The target was a UspA domain-containing protein from Actinomycetes.

Target sequence: MHVIVATDGSKQSLAAAKKLKSFADPTKITDISVIAVIRPLASVAFADELSGGSTYAAGPETSFRRAAEAASEVVAAVFDGWGPTVHKRIRSGSPANELIKAAKQLDAGLVVVASGGRGLSDAVLVGSTAQRVQHYAPCPVLVVRPKPRQRR

Starting minibinder sequence: MIFGKKLLKLAKEVGKGKASHYAKDQDGEEYKAEVEVDGDNLIFEFELIDPDEDDPDNTIVIFKVHKSEAGETFDMDKEDKKELKKFIKENQ

Computed backbone of the complex, before any changes:
Amino acid sequence: MHVIVATDGSKQSLAAAKKLKSFADPTKITDISVIAVIRPLASVAFADELSGGSTYAAGPETSFRRAAEAASEVVAAVFDGWGPTVHKRIRSGSPANELIKAAKQLDAGLVVVASGGRGLSDAVLVGSTAQRVQHYAPCPVLVVRPKPRQRR
Amino acid sequence: MIFGKKLLKLAKEVGKGKASHYAKDQDGEEYKAEVEVDGDNLIFEFELIDPDEDDPDNTIVIFKVHKSEAGETFDMDKEDKKELKKFIKENQ
Repeated sequence: MHVIVATDGSKQSLAAAKKLKSFADPTKITDISVIAVIRPLASVAFADELSGGSTYAAGPETSFRRAAEAASEVVAAVFDGWGPTVHKRIRSGSPANELIKAAKQLDAGLVVVASGGRGLSDAVLVGSTAQRVQHYAPCPVLVVRPKPRQRR
Repeated sequence: MIFGKKLLKLAKEVGKGKASHYAKDQDGEEYKAEVEVDGDNLIFEFELIDPDEDDPDNTIVIFKVHKSEAGETFDMDKEDKKELKKFIKENQ
């Protein structure tokens, strides 16, 4: 099957990729597409936790693309030597919609997403991207998230 | 591997009200497993029993399977898929 692994440049998206390796049999996976989604006119920055500080060069658009490229490299490296053929893709648009579209186009058998990226809440909920992907994806969805913590 | 026929077996054990439901991943990490039916979906939740304090971000894994699940995604044959649909229908 073809598996999609989403990254938004967060540590959580890297953790989700690692969790796929611990849960899935690689002999059942032919291809892995690591997909980073950037917004076309981003008032919302792409996370740079995985970029190694390479995002400070040019203007905002170039910085977001560099961060997305760096993140997809780091996430793709999780699967080095694991067996499946690994692809890196950058898409532009709404994250959930682009992942759902990619799942249809690639005939994906699984979509892997992290939850617990930046939101308005105290980080207790599955994020809106993960919720939309779970609801609309044409295949099973694996969500990896942190345990909720009570504020004290 | 957690996925496939083991998920269906786990769902049946949870549906029978077993006191403890555990699964191991391929690295030997152990999870507490919970299962629920939500409409046409079977939802699994795996919580890491002994999380690394240095890596708290990956302690919960949620996996959703629609009753119409097809193909080879998780080592389910035609009979397994029939049993999945029956289980979901009986627990709605």

All structures and effects on binding were computed, not measured, and may be mistaken.

The first variant combined Q26→N, E45→K and E69→Q. In the binder, Q26 had hydrogen-bonded to target S22 and A24, E45 had formed a salt bridge with target R145, and E69 had rested on target P140. The variant was predicted to bind better and became the running best. N26 added a hydrogen bond to the backbone of target K21, and Q69 gained one to target P138, while K45 gave up the salt bridge. The new bonds may have outweighed that loss, though no mutation was tested alone.

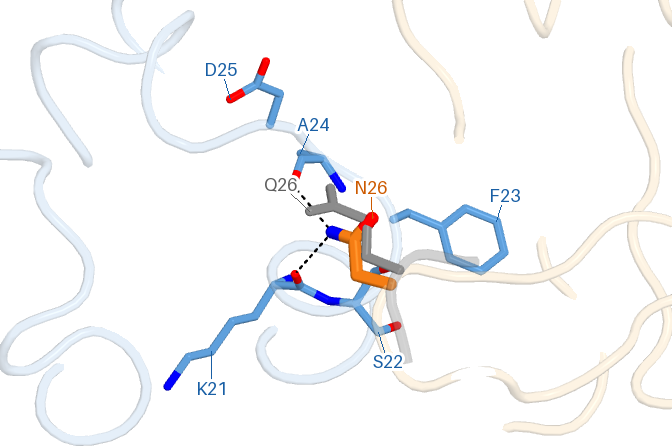
Q26→N beside target K21 to D25, with the old side chain gray, the new one orange and target residues blue. In every panel, a dashed line is a polar contact in that particular model; a bond that most other predictions lack is treated as absent in the text.

T73→S removed a methyl group from a binder helix residue that lay against target P140. A first assessment predicted no effect on binding. S73 only grazed target M1 and G109, suggesting that the proline contact contributed little.

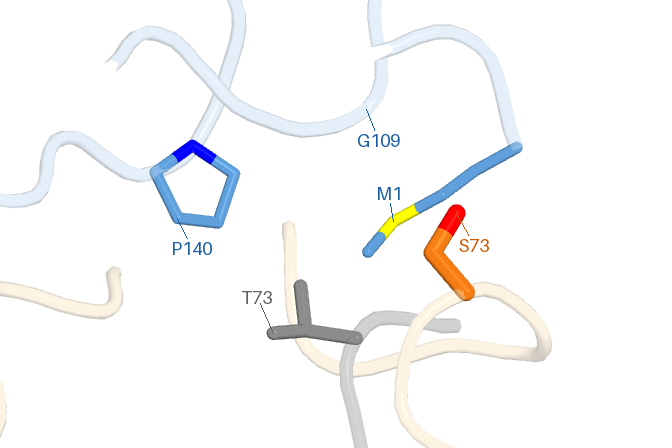
T73→S with target M1, G109 and P140.

F63→M replaced a ring in the binder's fourth strand that had contacted target L110, P140 and L142. Computed affinity was unchanged. M63 merely brushed target V141, and the contacts did not explain why losing the ring was tolerated.

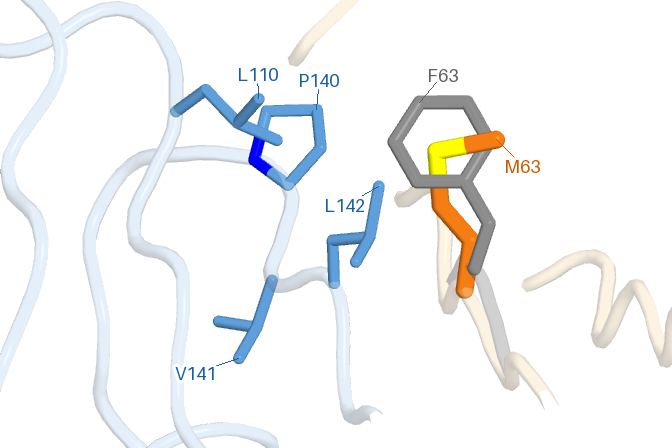
F63→M with target L110, P140, V141 and L142.

The next variant carried F46→L, N58→D and T59→S. Binder F46 had touched target F23, N58 had lain against target A15 and K19, and T59 had hydrogen-bonded to the backbone of target R145 and K147. It was predicted to bind less tightly than the running best. D58 formed a salt bridge with target K147 and L46 still reached F23, but S59 made only glancing contacts and binder V61 lost F23. Poorer packing around that ring may have contributed.

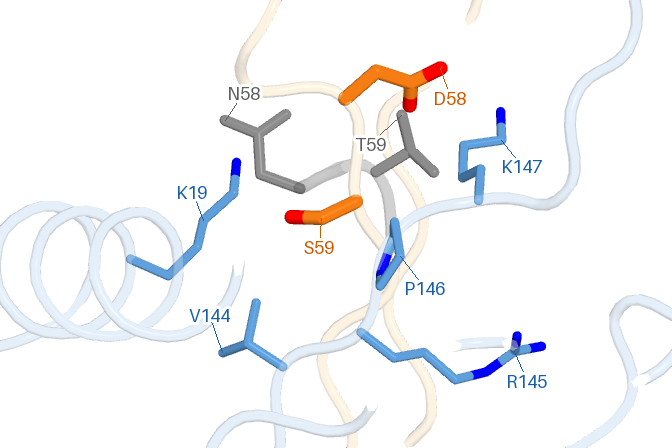
N58→D and T59→S with target K19 and V144 to K147, the old binder superposed on the new pose.

K64→E reversed the charge of a fourth-strand residue that contacted target Q134 and paired with the backbone of target V141. With this mutation, the binder was expected to bind less avidly. E64 barely reached either partner, and binder T59 lost its backbone bonds. Glutamate, charged and a poor strand former, may have loosened the pairing between the two proteins.

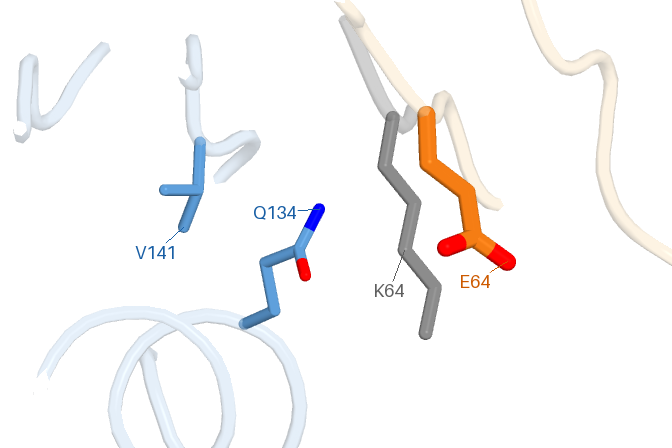
K64→E with target Q134 and V141.

T59→L put a larger, nonpolar side chain where the binder had hydrogen-bonded to target R145 and K147. In silico, affinity was on par with the running best. L59 lost those bonds but nestled against target K19, V144 and P146, plausibly an even exchange.

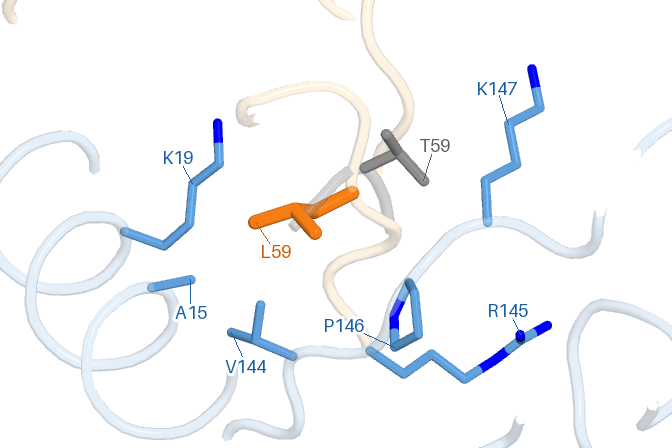
T59→L with target A15, K19 and V144 to K147.

T59→S was then combined with Q69→K and T73→S. Binder T59 had bonded to target R145 and K147, Q69 had bonded to target P138 and touched C139 and P140, and T73 had also touched P140. The variant was modelled as binding about equally. S59 kept the backbone bond to R145, whereas K69 and S73 only skimmed P140. The helix's hold on this target loop therefore appeared dispensable.

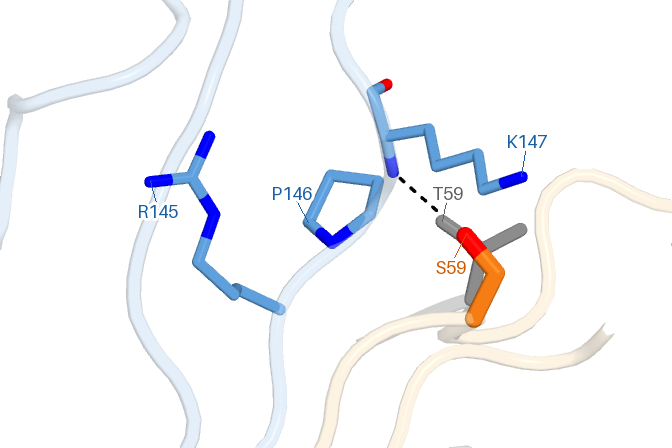
T59→S with target R145, P146 and K147.

Another variant introduced D25→N, D27→N and Y31→V. Binder D25 had hydrogen-bonded to target S22, which D27 grazed, and Y31 had bonded to target K19. Both D25 and Y31 had touched target F23. The prediction was that the set hurt binding. N25 lost its hydrogen bond and its F23 contact, N27 still grazed S22, and V31 made no lasting contact. Valine lacks tyrosine's reach and hydroxyl, and removing negative charge near target K19 may have added to the cost.

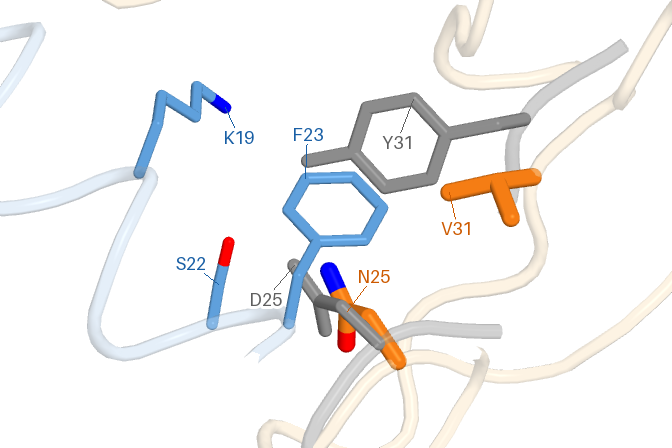
D25→N and Y31→V with target K19, S22 and F23.

N26→Q, K45→E and Q69→E reversed the first variant and were joined by T73→V. Binder N26 had bonded to target K21, S22 and A24, Q69 to target P138, and T73 had touched target P140, while K45 had no stable partner. The computed result was a loss in affinity. The salt bridge to target R145 returned and V73 stayed on P140, but the bonds to K21 and P138 disappeared. This again suggested that the salt bridge could not make up for the accompanying changes.

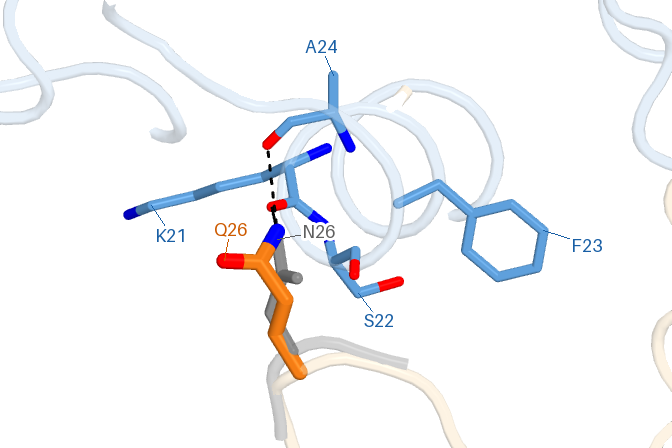
N26→Q with target K21, S22, F23 and A24.

F3→H, F46→L, F63→L and K64→E were applied together. Binder F3 had contacted target M1 and A24, F46 target F23, F63 target L110, P140 and L142, and K64 target Q134 and V141. The variant was predicted to bind far less tightly than the running best. No reliable bound arrangement emerged, so new contacts could not be assigned. K64→E had been unfavorable alone, and replacing the phenylalanines probably compounded the damage.

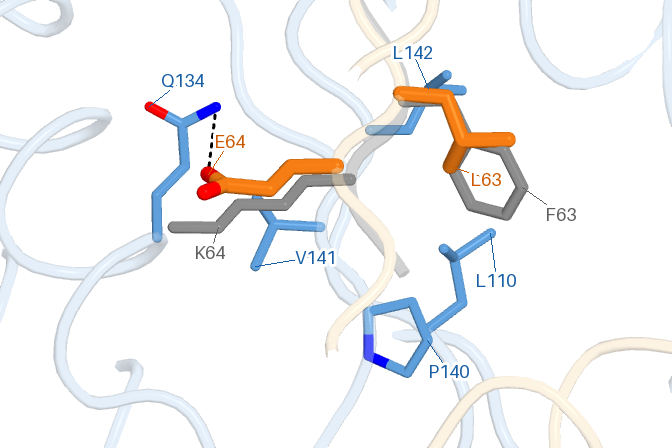
F63→L and K64→E with target L110, Q134, P140, V141 and L142.

P56→G made a binder loop more flexible at a residue that had lightly touched target P146 and K147. The binder was expected to bind just as before. G56 had no persistent contact, and binder N58 took up a backbone bond to target K147 as T59 lost its own bonds. This end of the interface seemed able to rearrange at little cost.

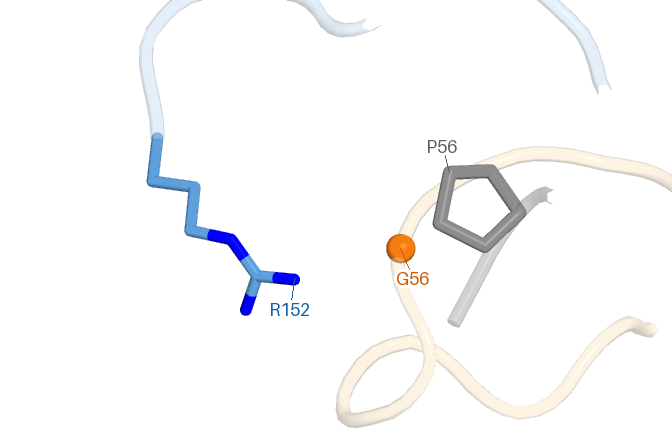
P56→G with target R152, the old binder superposed on the new pose.

V61→T, I62→M and Q69→R followed. Binder V61 had sat against target K19, F23 and L142, I62 had touched target L125 and paired with V143, and Q69 had bonded to target P138. Computed affinity declined relative to the running best. T61 kept the same neighbors, M62 retained the backbone bond but lost L125, and R69 added a bond to target A108. A hydroxyl in a largely nonpolar patch and the loss of a strand-favoring isoleucine were both plausible causes.

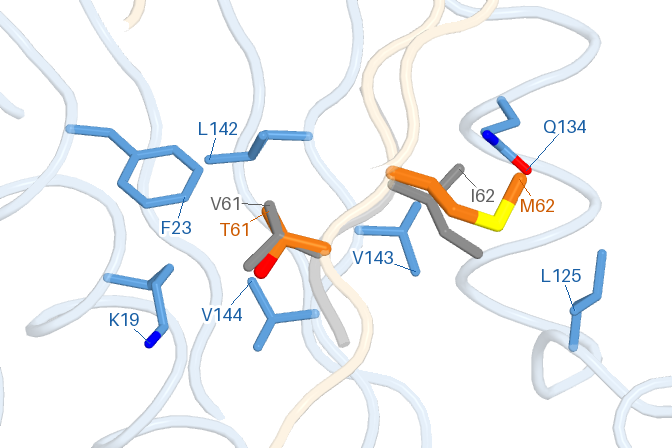
V61→T and I62→M with target K19, F23, L125, Q134 and L142 to V144.

The next variant comprised L7→I, A19→K, D55→N and K64→V. Of these binder residues, only K64 had engaged the target steadily, at Q134 and V141. The variant was predicted to bind better and became the running best. I7 now reached target F23, V64 preserved the lysine's contacts, and binder K19 and N55 made no steady ones. Added nonpolar packing and valine's preference for strands could each have helped. Position 64 apparently did not need a positive charge.

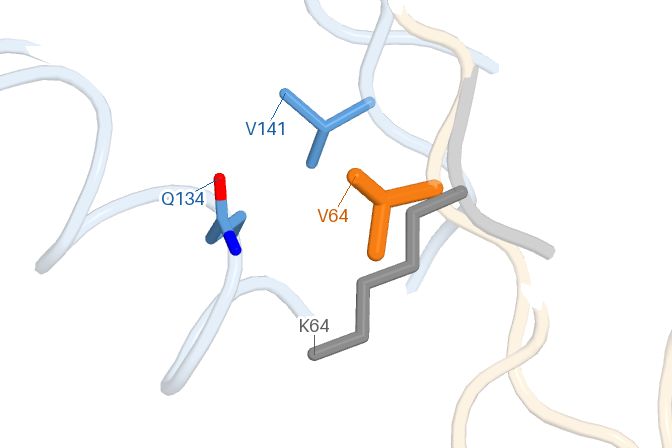
K64→V with target Q134 and V141.

G15→L altered a position in the binder's first helix that had no regular contact with the target. The prediction was that it helped binding, and it was carried forward. L15 also stayed clear of the target, although binder I62 gained side-chain contact with target V143. Leucine favors helices more than glycine does, so the benefit may have come from a steadier binder fold.

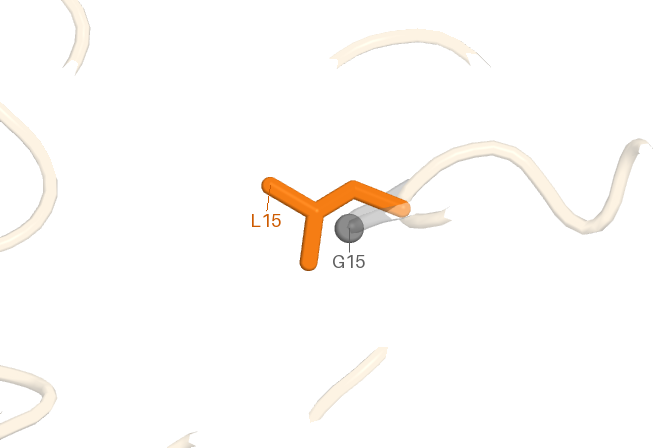
G15→L, with no target residue close enough to be drawn.

A23→L enlarged a residue in the binder's first strand that had made no stable target contact. The calculation gave a large loss in affinity. L23 reached target F23, but binder I62 lost its side-chain contact with target V143. The added bulk may have crowded a ring already surrounded by binder residues and disturbed the fit along the strand.

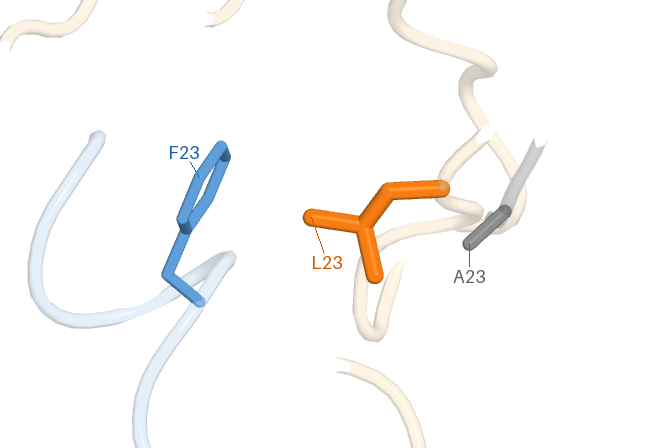
A23→L with target F23.

E53→L removed a charge from a binder loop residue that had grazed target Q150. Taken alone, it was predicted to bind as tightly as the running best. L53 found no lasting partner, as would be expected of a peripheral position.

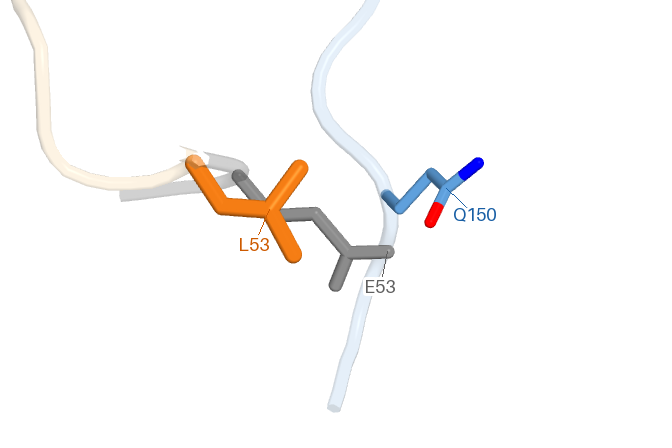
E53→L with target Q150.

The best design overall was the G15→L variant, which also carried L7→I, A19→K, Q26→N, E45→K, D55→N, K64→V and E69→Q. It was predicted to bind far better than the starting design, with a confidently modelled interface.

Final sequence: MIFGKKILKLAKEVLKGKKSHYAKDNDGEEYKAEVEVDGDNLIFKFELIDPDEDNPDNTIVIFVVHKSQAGETFDMDKEDKKELKKFIKENQ

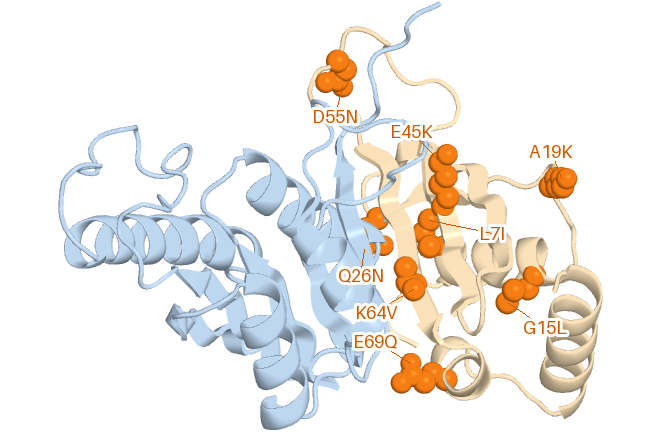
The final complex, with the target pale blue, the binder pale orange and side chains differing from the start as orange spheres.

For this target, the predictions favored a binder strand paired along the target's V141 to R145 strand, through the backbone of binder I60, I62 and V64. Nonpolar, strand-forming side chains suited this segment, with V61 and F63 covering target L142, although methionine was tolerated at 63. They also favored enclosing target F23 with binder F3, I7, Y31, F46 and V61, while keeping binder position 23 small. Polar groups belonged at the rim, where binder D25 and N26 bonded to the target's K21 to A24 segment, and E29 and Y31 met target K19. Binder positions 53, 56, 59 and 73 were permissive, and a salt bridge to target R145 was not required. The predictions argued most directly against leucine at 23 and glutamate at 64 and, from combined mutations only, against a polar residue at 61 or removing the binder's aromatic contacts with target F23.